The target is a bacterial putative zinc ribbon domain-containing protein.

Target sequence: MLLFAVLSIVAMEYNSCQSCGIPFDRAAGKGTNADGTANNMYCSYCFTNGAFVQPDWTAEDMRQYANKKLQQKGIPSFLADMLTSGIPKLERWNPKSQD

Starting nanobody, numbered sequentially along the chain: QVQLQESGGGLVQAGGSLRLSCAASGNLRNLVGTGWYRQAPGKERELVASISTGGITEYADSVKGRFTISRDNAKNTVYLQMNSLKPEDTAVYYCAAHFVPSNVEYYTIAHFRTYWGQGTQVTVSS

Folding the sequences together gives this model.
Amino acid sequence: MLLFAVLSIVAMEYNSCQSCGIPFDRAAGKGTNADGTANNMYCSYCFTNGAFVQPDWTAEDMRQYANKKLQQKGIPSFLADMLTSGIPKLERWNPKSQD
Amino acid sequence: QVQLQESGGGLVQAGGSLRLSCAASGNLRNLVGTGWYRQAPGKERELVASISTGGITEYADSVKGRFTISRDNAKNTVYLQMNSLKPEDTAVYYCAAHFVPSNVEYYTIAHFRTYWGQGTQVTVSS
Repeated sequence: MLLFAVLSIVAMEYNSCQSCGIPFDRAAGKGTNADGTANNMYCSYCFTNGAFVQPDWTAEDMRQYANKKLQQKGIPSFLADMLTSGIPKLERWNPKSQD
Repeated sequence: QVQLQESGGGLVQAGGSLRLSCAASGNLRNLVGTGWYRQAPGKERELVASISTGGITEYADSVKGRFTISRDNAKNTVYLQMNSLKPEDTAVYYCAAHFVPSNVEYYTIAHFRTYWGQGTQVTVSS
């Protein structure tokens, strides 16, 4: 019980991809680790087989891509701008999360 | 908890005009904007025009110069004035209201919510 509880505390629960911001319950599923297990931090659009699909992108590259995708789905530009403004704060792009 | 009532659709000759109304009721806290969408038979729903609560407007290229979106905050109503109507404007028009919470450090797609009206038919005869 105590060892299992400690292992459970280390596991992080994210509601959305920490690379692109897309909610896990909407469009993308979770990405895959190198061993084929689900990745709890990143979605399948961003992370597969243990690696980022876009390894050389900056947060701004991702923000522009996600913004374009939202507008292609009919989201007004002002709302797409608002909804993607948080991408640089996500764990993939925040330097402190790498420590 | 949010209801949208569209009105003002109908049958009109090419070159004519219609004004659509979208009256919003219920809990409008965190409303950030309203849009008009349309869907013709066999086609995907497309954004026609939108207006933010800050007054920022946007139009599809196919309607620029012909359609005008406006808002009456006292009535919680958004209007779409449609002039110089063409047969290709024939569609069901839907009002959509967009909500995002105001007390977050930063916004993500997970915060986004949209409520839809039932639609109003616009038919433009040639």

All structures here are computed rather than measured, so every effect on binding is a prediction.

Trial 1 makes Y106F and Y107S in the binder's CDR3, and predicted binding is essentially unchanged. Tyr106 rests against the target's Gly86 and Lys89, whereas Phe106 finds no lasting partner. Ser107 keeps the contact with target Met82 but loses the backbone hydrogen bond to Gly86. These contacts seem dispensable here, and the starting design remains the baseline.

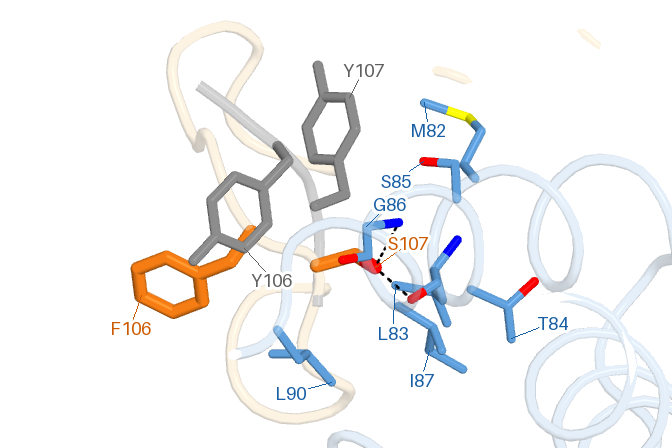
Y106F and Y107S near target Met82, Gly86 and Leu90, with old side chains in gray, new ones in orange and target residues in blue. Here and below, any dashes link polar atoms that lie close in one sampled model; some don't hold up in repeat predictions, and the text doesn't count them.

Trial 2 tests E58I in CDR2, and the design is far less likely to bind, by the model. The binder's Glu58 hydrogen-bonds to both the backbone and the side chain of target Ser77. Isoleucine's hydrocarbon side chain can do neither, and the variant cannot be placed reliably on the target. This suggests that Glu58 is a polar anchor.

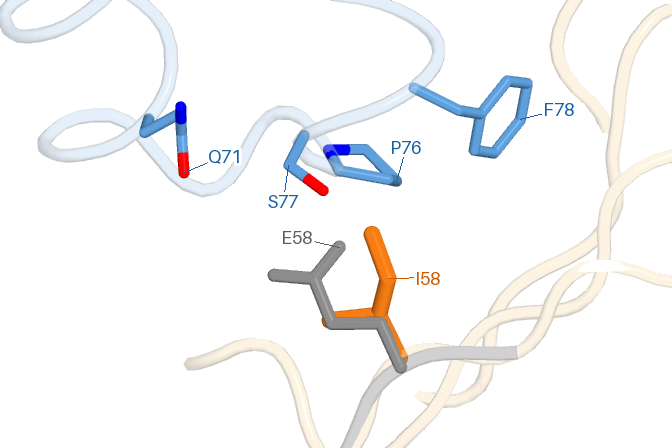
E58I, laid onto the earlier design's pose, near target Pro76, Ser77 and Phe78.

Trial 3 combines G33L, S52P and Y107F, and the modelled interface deteriorates sharply. Gly33 in CDR1 only grazes target Phe78, while Leu33 reaches Pro76 and Leu79. Pro52 and Phe107 retain their predecessors' contacts. Elsewhere, the binder's framework residue Tyr37 loses its hydrogen bond and packing with target Gly74, and His98 leaves Pro76. Added bulk at 33 may displace the binder, though the three mutations cannot be separated.

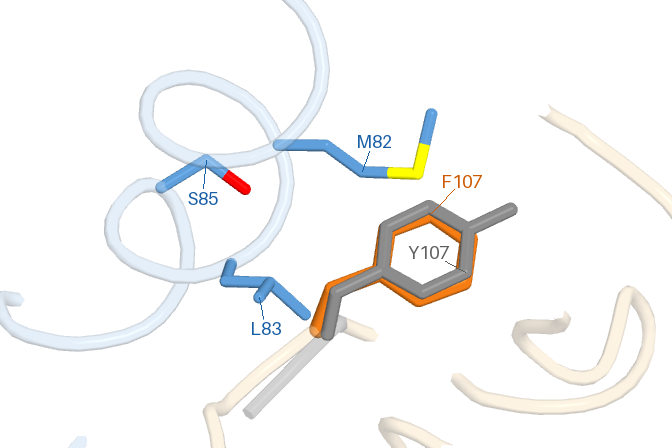
Y107F beside target Met82, Leu83 and Ser85.

With Y106W and A110G in trial 4, the prediction stays level. Trp106 covers the same target residues as tyrosine, Gly86 and Lys89, so the larger ring finds nothing new. Removing the methyl group of Ala110 leaves only a faint touch on target Gly21 and Pro23 in place of packing against Pro23. Neither mutation is kept.

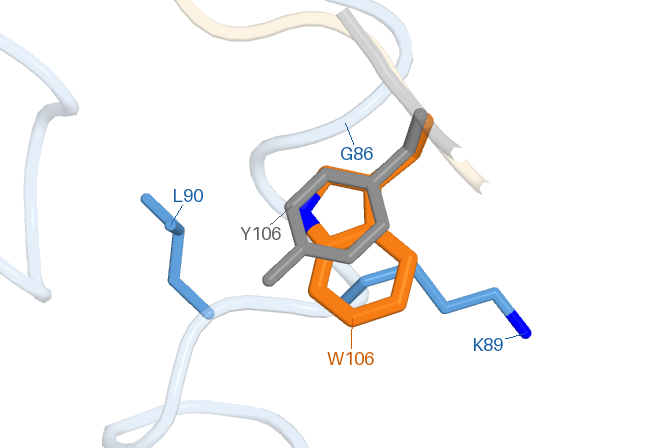
Y106W beside target Gly86, Lys89 and Leu90.

Trial 5 introduces F112Y in CDR3, and predicted binding is stronger. Like phenylalanine, Tyr112 sits against the target's hydrophobic Ile75, Leu79 and Leu83, although the backbone hydrogen bond to Arg26 disappears. Tyrosine preserves the ring that suits this greasy patch and adds a hydroxyl, but no new contact explains the gain. This design becomes the baseline.

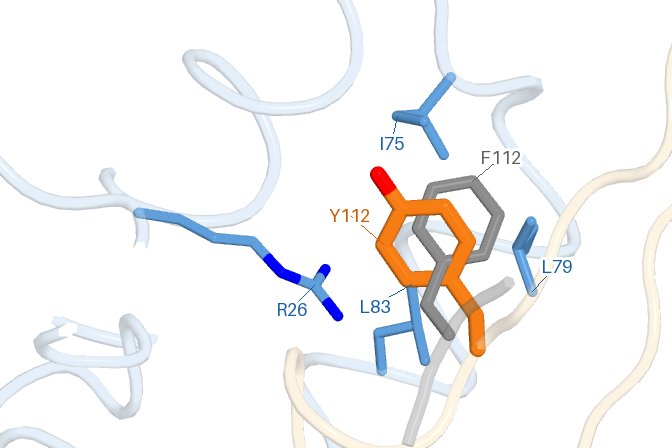
F112Y among target Arg26, Ile75, Leu79 and Leu83.

In trial 6, V32N, I109F and Y112Q together come out behind in the prediction. The binder's Val32 lies against target Phe78, which polar Asn32 merely brushes. Ile109 contacts target Gly21, Pro23 and Leu70; Phe109 trades Gly21 for packing and a backbone hydrogen bond with Leu83. Gln112 loses Ile75. Weaker hydrophobic contact at 32 and 112 may outweigh what is added at 109.

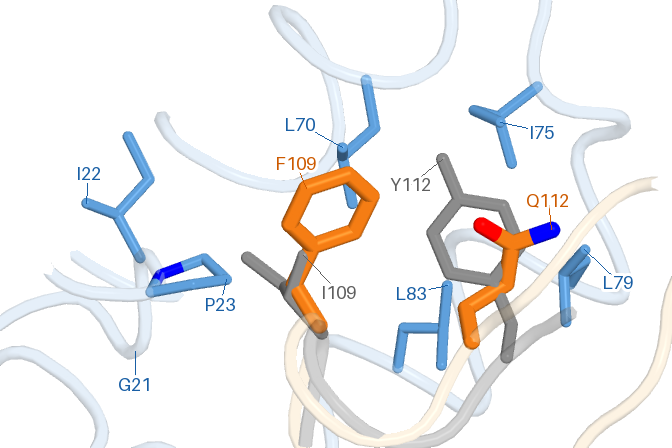
I109F and Y112Q near target Pro23, Leu70, Ile75, Leu79 and Leu83.

Trial 7 pairs E58L with I109V, and the predicted effect is strongly negative. Leu58 touches target Pro76, Ser77 and Phe78, but the hydrogen bonds to Ser77 are gone. The shorter Val109 contacts only target Ile22, and the binder's Val32 leaves Phe78. Either mutation could contribute, but the result echoes E58I: hydrophobic contact seems a poor substitute for glutamate's hydrogen bonds.

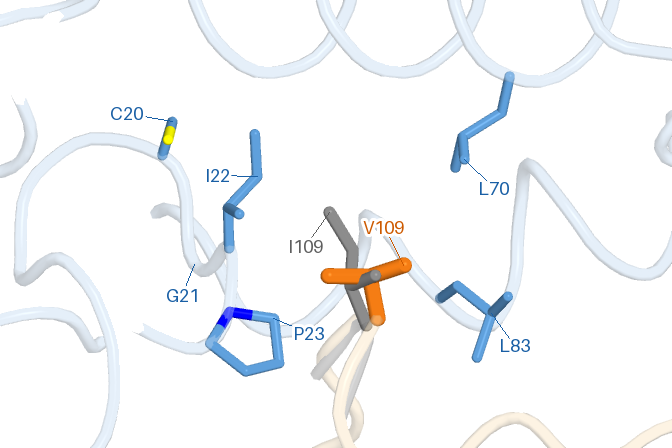
I109V near target Gly21, Ile22, Pro23 and Leu70.

Trial 8 brings N30G, E105K and Y107P, and the modelled interface improves. Binder positions 30 and 105 have no persistent target contact before or after. Pro107 keeps tyrosine's contact with Met82 and its backbone hydrogen bond with Gly86. Around it, the binder's Thr108 gains target Gly86 as Tyr106 loses it, Ile109 leaves Pro23, and Val32 leaves Phe78. Proline restricts the backbone and may steady CDR3 against the target helix, but no mutation can be credited alone. All three enter the baseline.

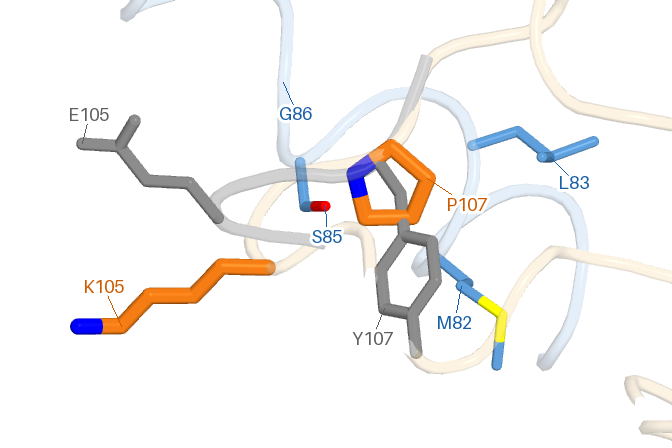
Y107P and E105K, with target Met82, Leu83, Ser85 and Gly86.

S50Y, S52E and I109L make up trial 9, and predicted binding is weaker. In CDR2, Tyr50 adds target Phe78 to serine's contact with Pro76, while Glu52 puts a charge against Phe78, a ring that offers no countercharge. Ile109 in this baseline touches target Ile22 and Leu70, with backbone hydrogen bonds to Arg26 and Leu83; Leu109 keeps only the packing. The binder's His98 also loses Pro76, and Tyr112 loses Leu79. Both crowding at CDR2 and the lost bonds are plausible causes.

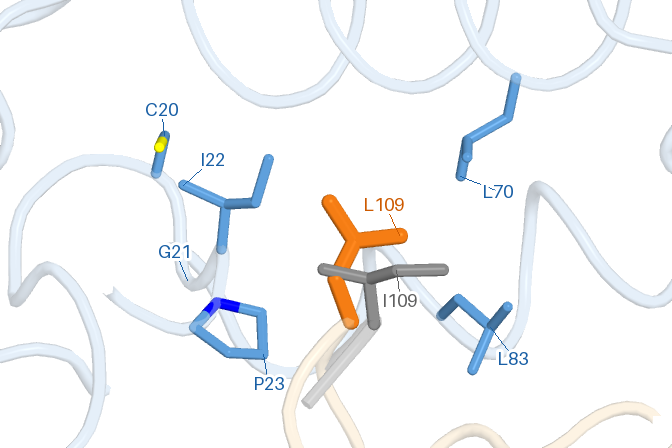
I109L near target Ile22, Pro23, Leu70 and Leu83.

Trial 10 tests G33Y alone, and the design is less likely to bind, by the model. Where glycine hardly reaches target Phe78, tyrosine meets Pro76, Phe78 and Leu79. Yet the binder's framework pulls away, with Tyr37 losing Gly74 and Leu47 losing Pro76. Together with the G33L trial, this suggests that the space left by glycine lets the target settle against the framework.

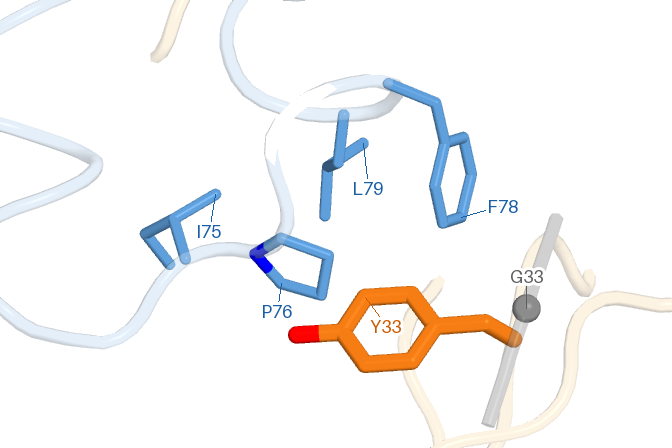
G33Y beside target Pro76, Phe78 and Leu79.

For H98F in trial 11, the predicted effect is neutral. Phenylalanine takes over histidine's contacts with target Pro76 and Leu79, so either flat ring appears to serve at this CDR3 position. The binder's Tyr112 loses Leu79, while its Arg113 no longer sits close to the like charge of target Arg26. These shifts may offset each other, and the baseline keeps His98.

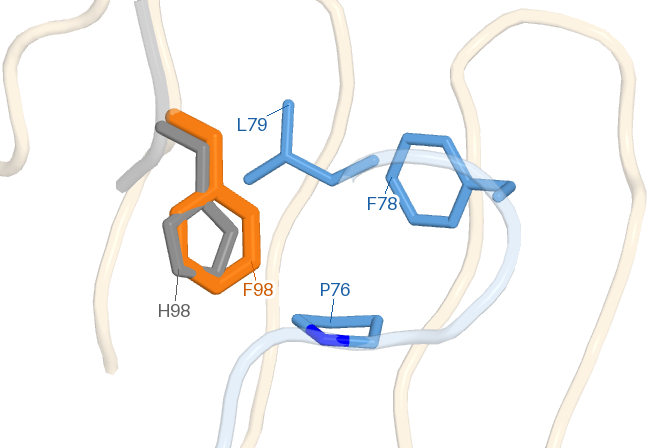
H98F beside target Pro76, Phe78 and Leu79.

Trial 12 makes P101S and T114D in CDR3, and the pair comes out ahead in the prediction. Neither position holds a stable contact with the target, before or after. Nearby, the binder's Val100 gains target Leu83, while Ile109 gives up its backbone hydrogen bond to Arg26. An indirect change in loop shape is possible, but the contacts do not settle the cause. Both mutations join the baseline.

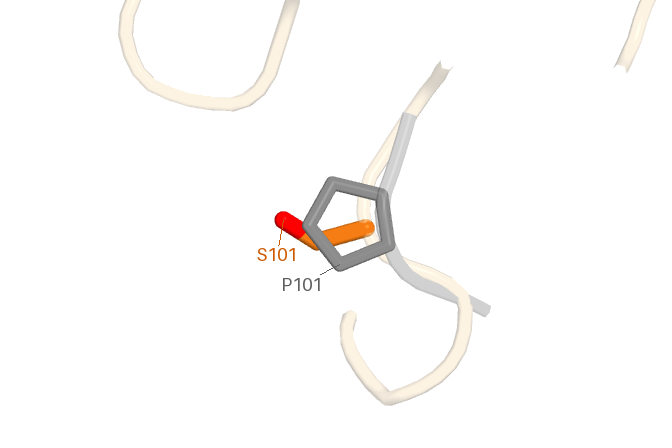
P101S, with no target residue close enough to be drawn.

With E58R and Y106D in trial 13, predicted binding is much weaker. In the baseline, Glu58 touches target Pro76 and hydrogen-bonds to Ser77, while Tyr106 lies against Ser85 and Lys89. The variant yields no trustworthy bound arrangement, so its contacts cannot be read. Arginine is longer than glutamate and donates hydrogen bonds instead of accepting them, which probably fits Ser77 badly, though Asp106 may share the blame.

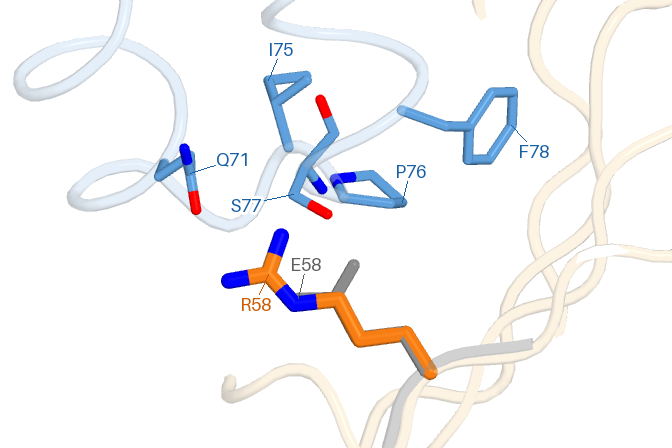
E58R, laid onto the earlier design's pose, near target Pro76, Ser77 and Phe78.

Trial 14 introduces S50K, and the modelled interface deteriorates greatly. Ser50 sits against target Pro76, and lysine extends to Phe78 as well, bringing a long, charged side chain to a nonpolar surface. As with G33Y, the binder's Tyr37 loses Gly74 and its Leu47 loses Pro76. Position 50 seems to have little room to spare.

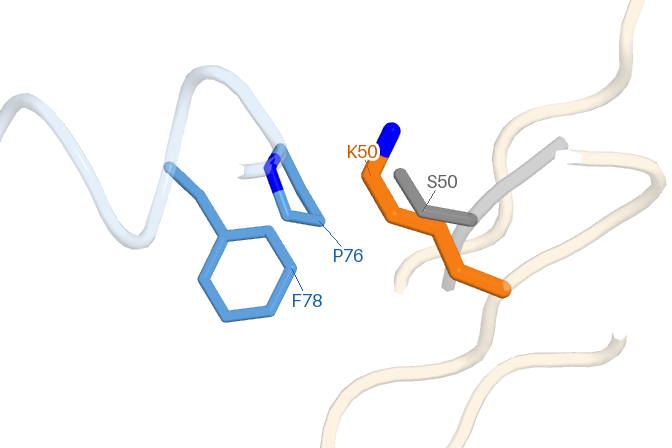
S50K beside target Pro76 and Phe78.

Trial 15 combines E58S and Y106R, and the predicted effect is negative. Serine can form hydrogen bonds but is apparently too short here, as Ser58 makes no regular target contact. Arg106 loses target Ser85 and stays against Lys89, another positive residue. Both could hurt, and once more a design without Glu58 falls behind.

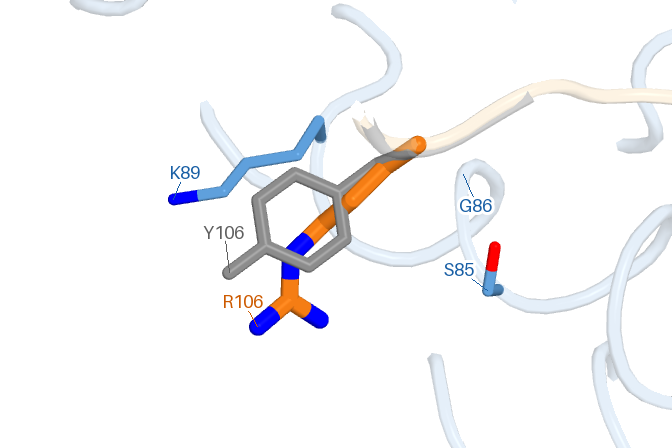
Y106R beside target Ser85, Gly86 and Lys89.

In trial 16, I109V and Y112S leave predicted binding about where it was. Val109 contacts target Pro23, Leu70 and Leu83, giving up Ile22 and the backbone bond with Leu83. Ser112 keeps only Leu83 from tyrosine's patch. The binder's Tyr37 loses Gly74 and His98 loses Pro76, while Leu47 picks up Gly74 and Val32 gains Phe78. Repacking may compensate, so neither the ring at 112 nor the Tyr37 contact looks indispensable. The tolerance of Val109 here also points toward E58L as the problem in trial 7. The baseline stands.

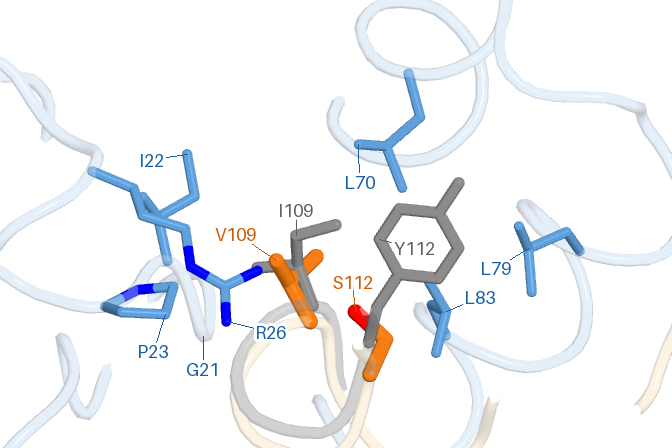
I109V and Y112S near target Pro23, Leu70, Leu79 and Leu83.

Trial 17 makes I51L, S52D and I109H, and the variant comes out behind in the prediction. Position 51 stays out of steady contact with the target. Asp52 remains against target Phe78, and His109 exchanges Ile22 for Pro23 while keeping Leu70 and the backbone bond with Leu83. Packing is lost between the binder's Tyr37, His98 and Val100 and target Gly74, Pro76 and Leu83, respectively. More polar side chains on hydrophobic surfaces may be the cost, though none is tested alone.

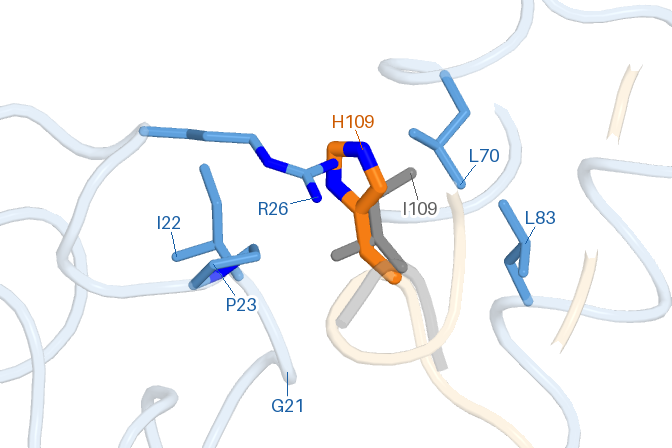
I109H near target Ile22, Pro23, Leu70 and Leu83.

Trial 18 pairs S50L with Y112V, and the design is much less likely to bind, by the model. Leu50 adds target Phe78 to its Pro76 contact, and Val112 keeps Leu79 and Leu83 but not Ile75. The binder's Tyr37 loses Gly74 and His98 loses Pro76, despite new contacts from Val32, Tyr106 and Ile109. Since serine at 112 is tolerated in trial 16, position 50 is the likelier cause. Aromatic, charged and aliphatic replacements there all accompany losses, implicating size.

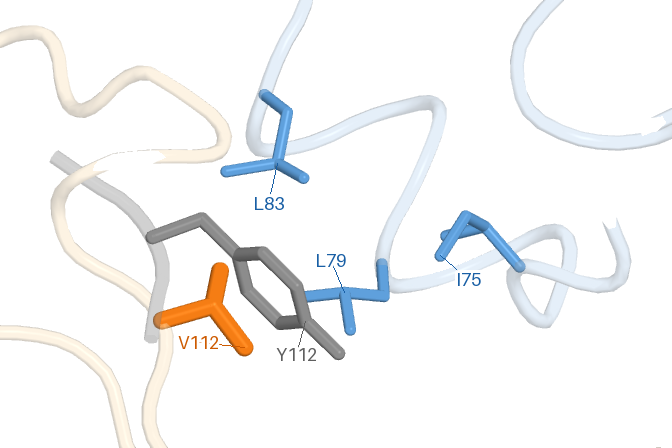
Y112V beside target Ile75, Leu79 and Leu83.

The best design overall is that of trial 12, carrying N30G, P101S, E105K, Y107P, F112Y and T114D. Its predicted binding is much stronger than that of the start, and its interface is modelled with confidence.

Final sequence: QVQLQESGGGLVQAGGSLRLSCAASGNLRGLVGTGWYRQAPGKERELVASISTGGITEYADSVKGRFTISRDNAKNTVYLQMNSLKPEDTAVYYCAAHFVSSNVKYPTIAHYRDYWGQGTQVTVSS

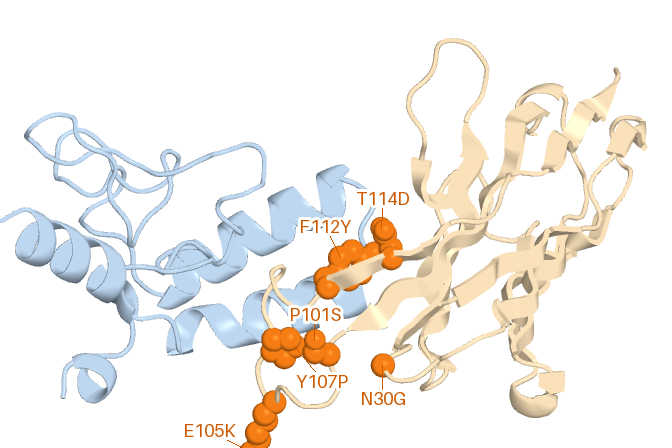
The whole final complex, with the target in pale blue, the binder in pale orange and side chains that differ from the start as orange spheres.

Against this target, the predictions favor a binder that fits closely along the stretch from Gly74 to Lys89. The clearest requirement is glutamate at binder position 58, hydrogen-bonding to target Ser77; every design that replaces it fares worse. Small residues are preferred at 33 and 50, glycine and serine respectively, apparently so that framework Tyr37 and Leu47 can reach target Gly74 and Pro76. Serine is retained at 52 beside target Phe78, and histidine or phenylalanine serves at 98 against Pro76 and Leu79.

The target's hydrophobic surface is otherwise met largely by CDR3. The predictions favor tyrosine over phenylalanine at 112, against Ile75, Leu79 and Leu83, and an aliphatic residue at 109, against Leu70. Val100 and Pro107 cover target Met82, and the backbones of binder residues 107 and 109 bond with Gly86 and Leu83. Position 106 is more permissive among aromatic residues, while the changes at 30, 101, 105 and 114 are supported only in combination. What the predictions advise against is removing Glu58, adding bulk at 33 or 50 and, more tentatively, placing acidic residues against Phe78, even when a substitution gains contacts of its own.